# Variants of a minibinder against a Thermoprotei DUF86 protein

The target is a DUF86 domain-containing protein from Thermoprotei.

Target sequence: MGAVERILKLLLYYTSLLDNVKVEDLDDVYKFFSAVYMLQAQAQALIDIAVKAAAALGMEVEGYIDAGVKLRTAGVIDEDEFKRYRAVVRFRNIVVHQYGAVDAAVVKRIVRDREYREVAKLAVKIVEELRRRGADP

Starting binder sequence: SKEFERIFFAKFLKHMRQQLKRMLKSSKVSKSRKRDALSLYNNVNKVKSLFEGSDEPDPEALLSLIKDEIEKVMM

This is the structural model for those sequences.
């Protein structure tokens, strides 16, 4: 199993854990921070997949956002998918740079609307497209 | 359920340790805040040891040992 596929499995594991989080759980201190951690871990996994996918396609990546730009340019993801990827990078940066002090309303929206599931779908799409292109040299 | 609460508490401890390490290494965090972060980091490590050493850990009881400090430092 390749490195990208191992990262995808990890991302899907965090997605399955997040399915067990209810919006009302987010008023509990440890459940709130556990959700933030799982969202950050999922976000980092998506970024790692994007960076590795762009590199595997022969592109030189100049940062986390640039990985998404390169995947859009290559037609791996469309404009709306890139906007979601960019939002994921921005969320991950907030967690890192504010030491986990993220806006509770943002976390509640992500859980309420199950937005993390769209992150998982995007990760699967990138991996499948990478596989398809690698199988057609 | 009880299985997921145990998993969530483990992830919470990972989160706390990760963010507190970042604070302790940051040039942007004040000396006073780093002092408080170090105290919390040590107490999170003690809670982690208690959690891992218990056959039937109680997340709420373990949380109560550090909750006020978390609110001071992280919130």
């Amino acid at each position: 199993m390749g490195a990208v596929e191992r990262i995808l499995k990890l991302l899907l594991y965090y997605t399955s854990l997040l399915d067990n989080v209810k919006v009302e759980d987010l008023d509990d201190v440890y459940k709130f921070f556990s959700a933030v951690y799982m969202l950050q871990a999922q976000a980092q996994a998506l970024i790692d997949i994007a960076v590795k996918a762009a590199a595997a396609l022969g592109m030189e990546v100049e940062g986390y956002i640039d990985a998404g730009v390169k995947l859009r340019t290559a037609g791996v993801i469309d404009e709306d998918e890139f906007k979601r990827y960019r939002a994921v990078v921005r969320f991950r940066n907030i967690v890192v740079h504010q030491y986990g002090a993220v806006d509770a309303a943002v976390v509640k929206r992500i859980v309420r609307d199950r937005e993390y599931r769209e992150v998982a779908k995007l990760a699967v799409k990138i991996v499948e497209e990478l596989r398809r292109r690698g199988a057609d040299p | 359920s009880k299985e997921f609460e145990r998993i969530f508490f483990a992830k919470f401890l990972k989160h706390m340790r990760q963010q507190l390490k970042r604070m302790l290494k940051s040039s942007k965090v004040s000396k006073s805040r780093k002092r408080d972060a170090l105290s919390l980091y040590n107490n999170v490590n003690k809670v982690k040891s208690l959690f891992e050493g218990s056959d039937e850990p109680d997340p709420e009881a373990l949380l109560s040992l550090i909750k006020d400090e978390i609110e001071k430092v992280m919130m």

All structures and binding effects described here are computed predictions, not laboratory measurements.

## Step 1: p.Lys11Thr + p.Phe12Asn + p.His15Met

The starting binder is the first template, meaning the best design so far. In its helix 1, Lys11 touches target Ser34 and Tyr37, Phe12 touches target Tyr30, Phe33 and Ser34, and His15 touches target Phe33, Val36 and Tyr37. The model suggests that these mutations together leave affinity far lower. The variant cannot be placed reliably, possibly because it loses aromatic packing.

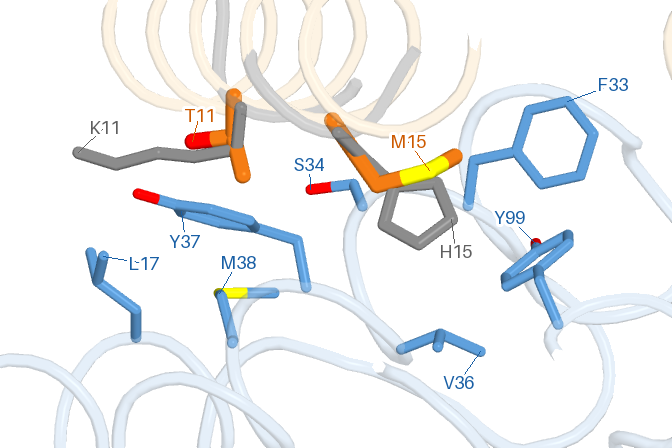
Binder mutations p.His15Met and p.Lys11Thr, with old side chains in gray, new ones in orange, and target residues including Phe33, Ser34 and Tyr37 in blue. These views use one predicted model apiece and draw its polar contacts as dashes; the description keeps to bonds found in a majority of the models.

## Step 2: p.Phe9Ser

Binder Phe9, in helix 1, rests against target Tyr30. Serine here is expected to weaken binding greatly. No dependable binding position emerges, and a small polar side chain probably cannot replace the contact between rings.

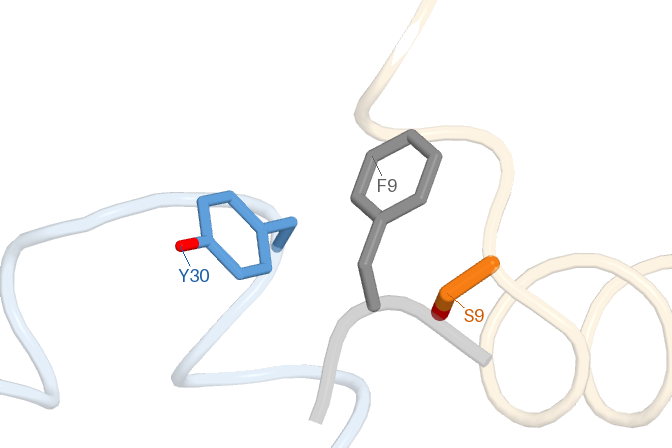
Mutation p.Phe9Ser beside target Tyr30, with the variant overlaid on the template's pose.

## Step 3: p.Gln19Arg

Gln19, in binder helix 1, meets the target loop at Tyr99 and Gly100. Arginine at this position is predicted to yield a much looser binder. Its contacts are uncertain, but a longer, charged side chain may fit poorly against the loop.

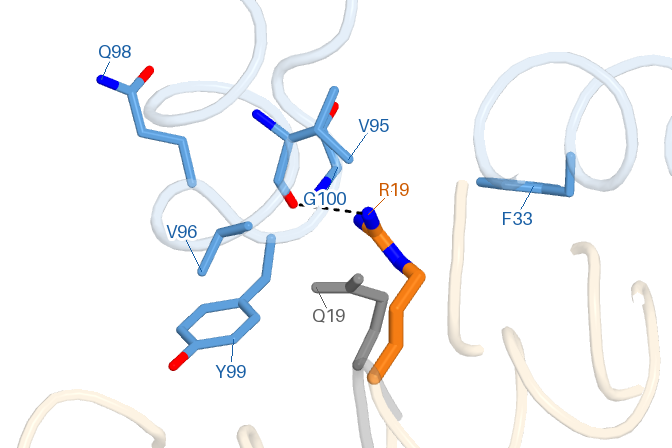
Mutation p.Gln19Arg near target Val95, Val96, Tyr99 and Gly100.

## Step 4: p.Phe4Leu + p.Phe9His + p.Ser26Arg

In binder helix 1, Phe4 contacts target Leu17 and Asn20, and Phe9 contacts target Tyr30. Binder Ser26, in a loop, hydrogen-bonds to target Tyr99. When these mutations are introduced, the modelled complex is far weaker. Its geometry is unresolved, and although losing Phe9 is a plausible cause given step 2, the effects cannot be separated.

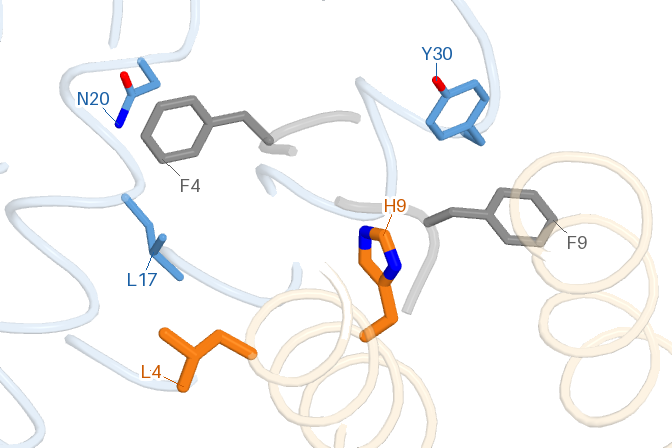
Mutations p.Phe9His and p.Phe4Leu, overlaid on the template's pose, with target Leu17, Asn20 and Tyr30.

## Step 5: p.Lys14Ile + p.His15Phe + p.Ile70Val

In binder helix 1, Lys14 touches target Tyr37, and His15 touches target Phe33, Val36 and Tyr37. Binder Ile70, in helix 3, only grazes target Val29 and Phe33. This variant outperforms the template in predicted binding and replaces it.

Ile14 and Val70 keep their predecessors' contacts, while Phe15 also reaches target Val95 and Tyr99. Binder Arg22 gains a hydrogen bond to the target's Val96 backbone, and binder Ser26 loses its bond to target Tyr99. A nonpolar ring likely suits the hydrophobic patch better than histidine, although no mutation is isolated here.

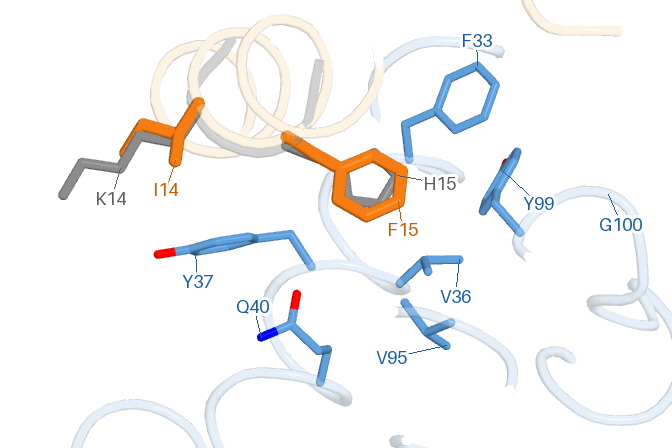
Mutations p.His15Phe and p.Lys14Ile with target Phe33, Val36, Tyr37, Val95 and Tyr99.

## Step 6: p.Phe15Ala

Binder Phe15 now lies among target Phe33, Val36, Tyr37, Val95 and Tyr99. The model suggests that alanine leaves affinity much lower than before. Of these partners it retains only Tyr37, so its methyl group probably leaves the site underfilled.

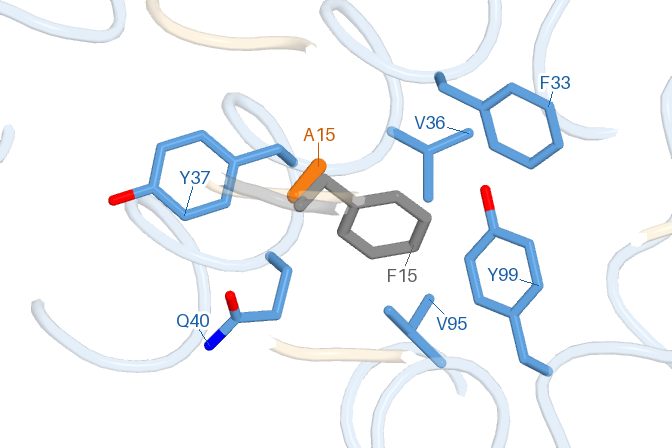
Mutation p.Phe15Ala with target Phe33, Val36, Tyr37, Val95 and Tyr99.

## Step 7: p.Phe12Tyr

Binder Phe12 sits against target Tyr30 and Phe33. Tyrosine is expected to weaken binding severely. The complex has no reliable arrangement, but the only addition is a hydroxyl, which may lack room or a hydrogen-bond partner.

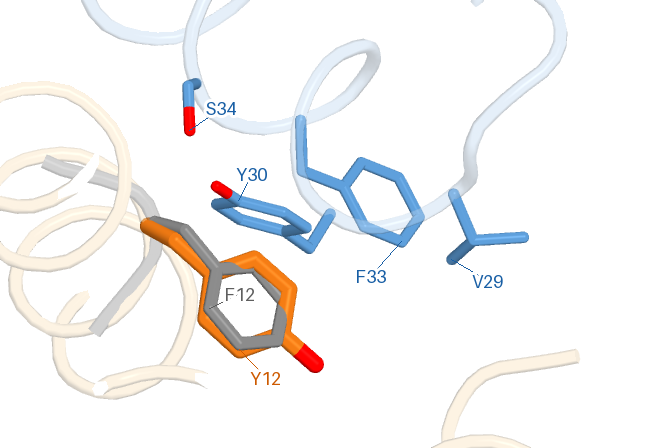
Mutation p.Phe12Tyr with target Val29, Tyr30, Phe33 and Ser34.

## Step 8: p.Phe12Arg

The same binder ring, beside target Tyr30 and Phe33, is changed to arginine. In the prediction, this yields a far looser binder. Its placement is uncertain. Together with step 7, the result suggests that this aromatic surface accepts neither charge nor added polarity here.

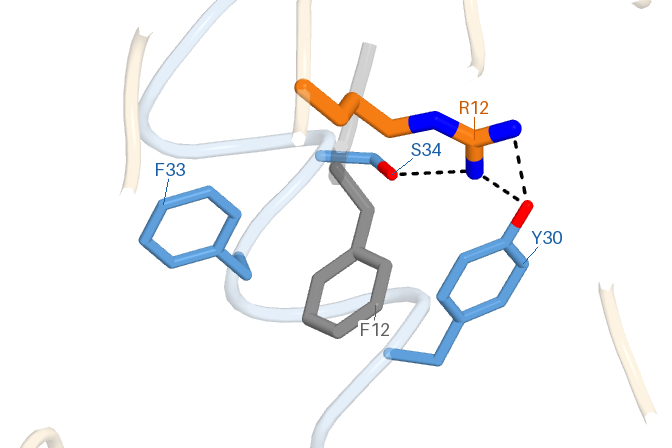
Mutation p.Phe12Arg with target Tyr30, Phe33 and Ser34.

## Step 9: p.Met16Tyr

Met16, in binder helix 1, leans on target Phe33. When tyrosine is introduced, the computed complex is much weaker. Tyr16 only brushes that ring, and binder Lys11 loses contact with target Ser34. Flexible methionine may fit where a rigid ring cannot.

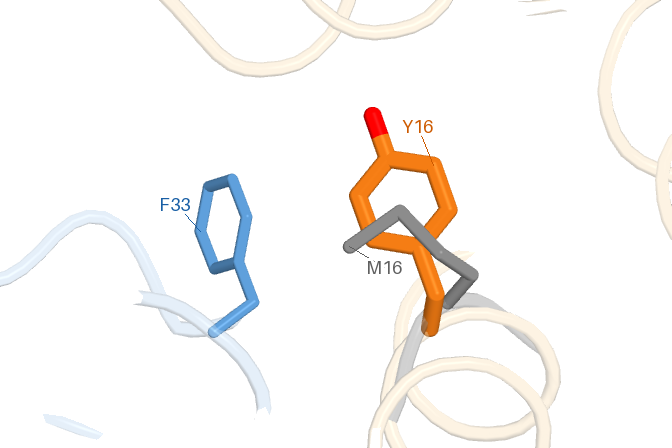
Mutation p.Met16Tyr beside target Phe33.

## Step 10: p.Glu60Gln

Glu60, in binder helix 3, lies near target Asp28, which is also negatively charged. The glutamine variant's predicted binding roughly parallels that of the template, which is retained. Gln60 hydrogen-bonds to target Asp28, while binder Arg22 loses its bond to target Val96. Any benefit from removing the repulsion may be small or offset.

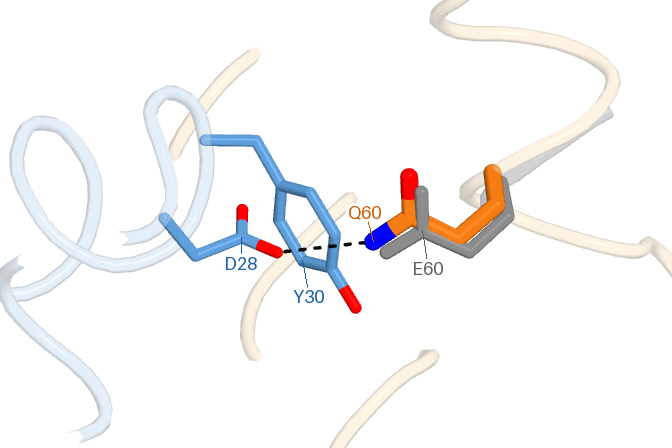
Mutation p.Glu60Gln with target Asp28 and Tyr30.

## Step 11: p.Phe4Tyr + p.Phe8Glu + p.Phe9Tyr

Early in binder helix 1, Phe4 touches target Leu17 and Asn20, Phe8 touches target Asn20, Val21 and Met38, and Phe9 touches target Tyr30. The model suggests that these mutations leave affinity far lower. The binder shifts: Tyr4 keeps only target Asn20, Glu8 and Tyr9 make no consistent contact, and binder Glu5 loses its salt bridge to target Lys31. The added polarity probably suits this largely hydrophobic surface poorly.

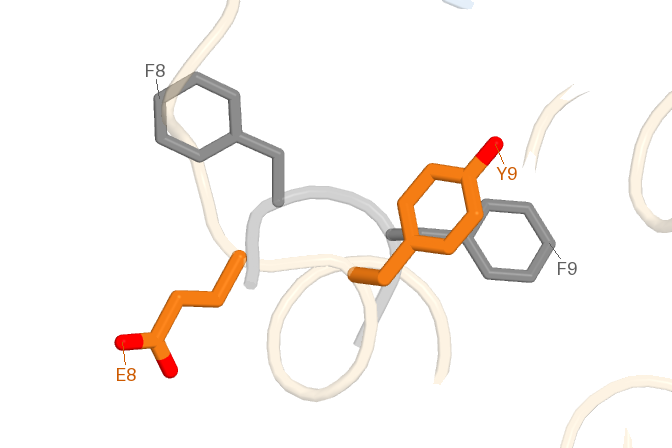
Mutations p.Phe8Glu and p.Phe9Tyr, with the template overlaid on the variant's pose and no target residue near enough to draw.

## Step 12: p.Phe4Leu + p.Phe12Asn + p.Arg22Gln

Binder Phe4 contacts target Leu17 and Asn20, and binder Phe12 contacts target Tyr30 and Phe33. Further along the same helix, Arg22 hydrogen-bonds to the target's Val96 backbone. The combination is expected to weaken binding greatly. No trustworthy contacts can be read, though steps 7 and 8 make the loss of Phe12 a likely contributor.

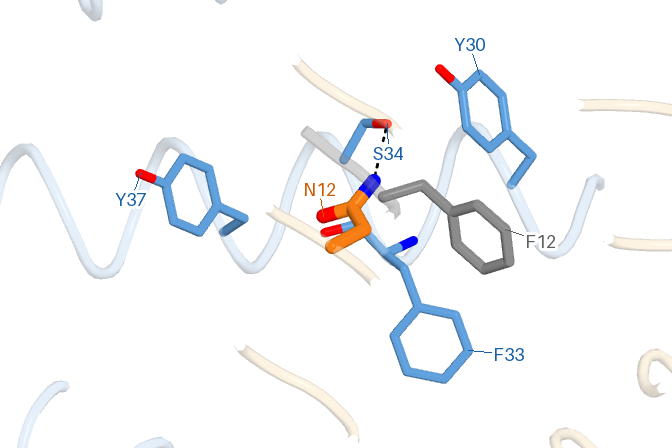
Mutation p.Phe12Asn with target Tyr30, Phe33, Ser34 and Tyr37.

## Step 13: p.Glu5Asp + p.Phe15Val + p.Leu63Ala

In the binder, Glu5 forms the salt bridge to target Lys31, Phe15 fills the site around target Phe33 and Tyr37, and Leu63 in helix 3 touches target Tyr30. These mutations are predicted to yield a much looser binder. Its position is unresolved. Every replacement is smaller, so lost reach and packing may both contribute.

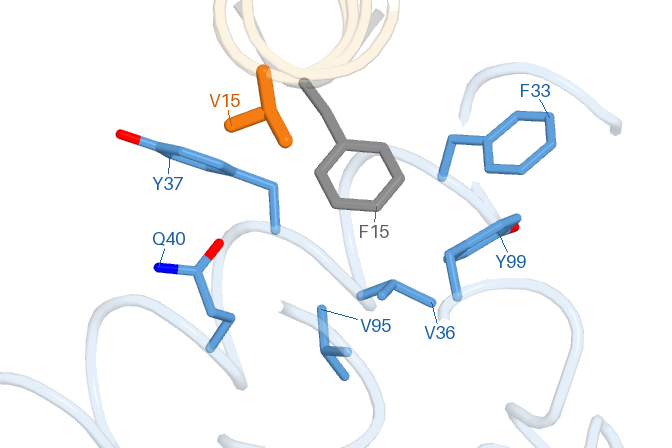
Mutation p.Phe15Val, overlaid on the template's pose, with target Phe33, Val36, Tyr37 and Val95.

## Step 14: p.Phe15Met

Binder Phe15 links target Phe33, Val36 and Tyr37 with target Val95 and Tyr99. When methionine is introduced, the modelled complex is far weaker. Met15 keeps the first group but misses the second. Hydrophobicity alone seems insufficient, and a broad ring may be needed to span both.

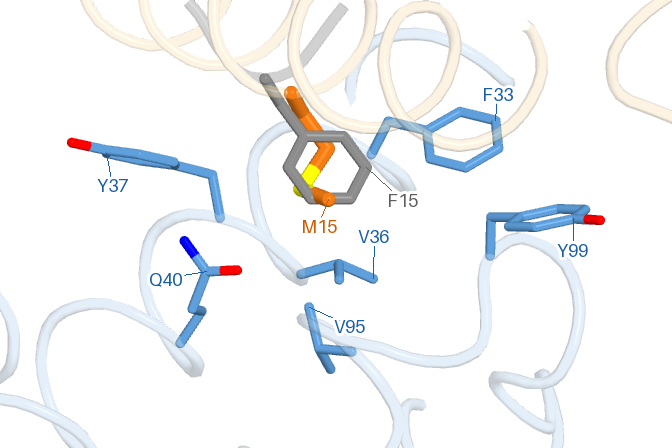
Mutation p.Phe15Met with target Phe33, Val36, Tyr37, Val95 and Tyr99.

## Step 15: p.Glu60His

Binder Glu60 still faces the like charge of target Asp28. The histidine variant outperforms the template in predicted binding and is carried forward. His60 hydrogen-bonds to target Asp28 and lies against target Tyr30. Binder Gln19 also gains a hydrogen bond to the target's Val95 backbone, and binder Val70 settles against target Phe33. Since glutamine also bonds to Asp28 without a predicted gain, the ring's packing may make the difference.

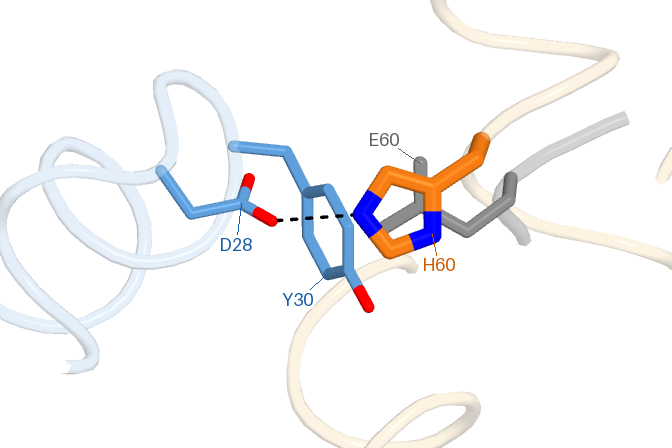
Mutation p.Glu60His with target Asp28 and Tyr30.

## Step 16: p.Phe8Leu

Binder Phe8 touches target Asn20, Val21 and Met38. The model suggests that leucine leaves affinity higher than before, and this variant becomes the template. Leu8 contacts target Lys31, Ser34 and Met38, while binder Phe4 picks up target Val21. The smaller, branched side chain probably fits better against the target helix while staying nonpolar.

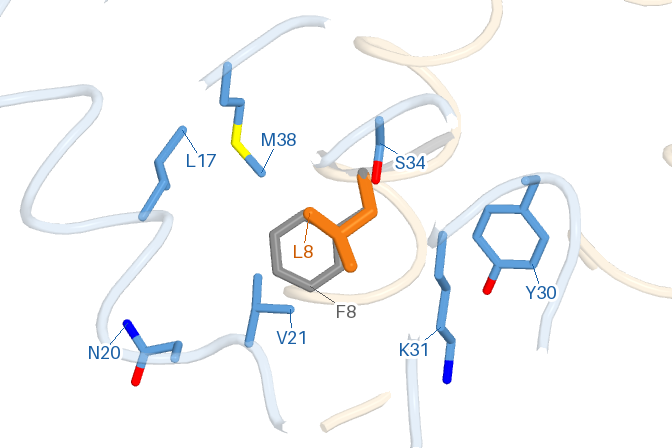
Mutation p.Phe8Leu with target Asn20, Val21, Lys31, Ser34 and Met38.

## Step 17: p.Met75Tyr

Met75, at the binder's C-terminus, touches target Phe33. Tyrosine is expected to leave binding about as it is, so the template stays. Tyr75 meets the same ring, suggesting that this position tolerates either side chain.

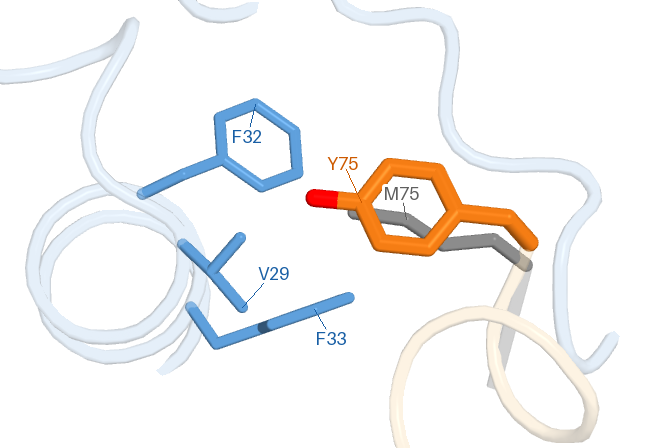
Mutation p.Met75Tyr with target Val29, Phe32 and Phe33.

## Step 18: p.Lys11Ile

Binder Lys11 lies along target Ser34 and Tyr37. Isoleucine yields a binder predicted to be roughly equivalent to the template and is not kept. Ile11 touches target Ser34, Tyr37 and Met38, so lysine probably contributes through its hydrocarbon stem more than its charge.

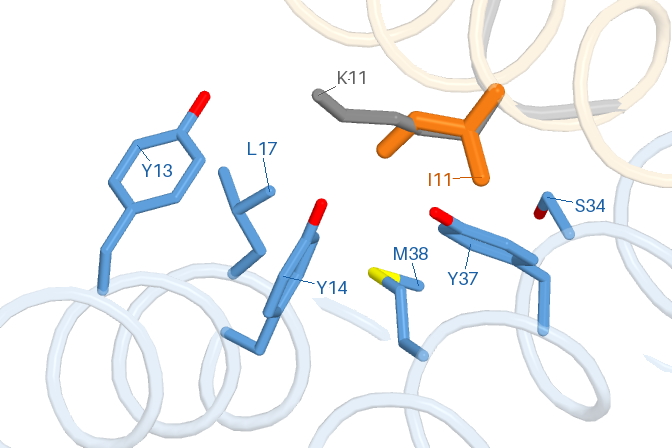
Mutation p.Lys11Ile with target Leu17, Ser34, Tyr37 and Met38.

## Combined design: p.Phe8Leu + p.Lys14Ile + p.His15Phe + p.Glu60His + p.Ile70Val

The best design overall is the step 16 variant, which is predicted to bind far better than the starting binder through a confidently modelled interface.

Final sequence: SKEFERILFAKFLIFMRQQLKRMLKSSKVSKSRKRDALSLYNNVNKVKSLFEGSDEPDPHALLSLIKDEVEKVMM

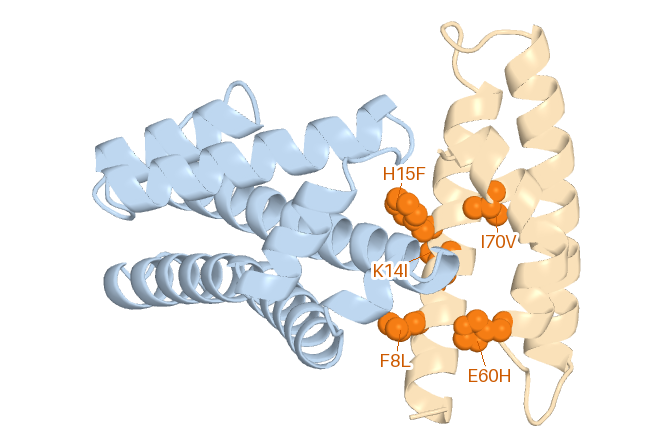
The whole final complex, with the target in pale blue, the binder in pale orange, and side chains that differ from the start as orange spheres.

The predictions favor a largely nonpolar face on binder helix 1, set against target Tyr30, Phe33 and Tyr37. Phenylalanines at binder positions 9, 12 and 15 carry this interface, with Phe15 extending to target Val95. Around them, the binder fares better with leucine than phenylalanine at 8, methionine than tyrosine at 16, and glutamine than arginine at 19. In helix 3, the predictions favor histidine at 60, which both hydrogen-bonds to target Asp28 and touches target Tyr30. Binder positions 11 and 75 appear more tolerant.

The predictions argue against smaller side chains at binder positions 9 and 15, a hydroxyl or charge at 12, and making positions 4, 8 and 9 more polar together.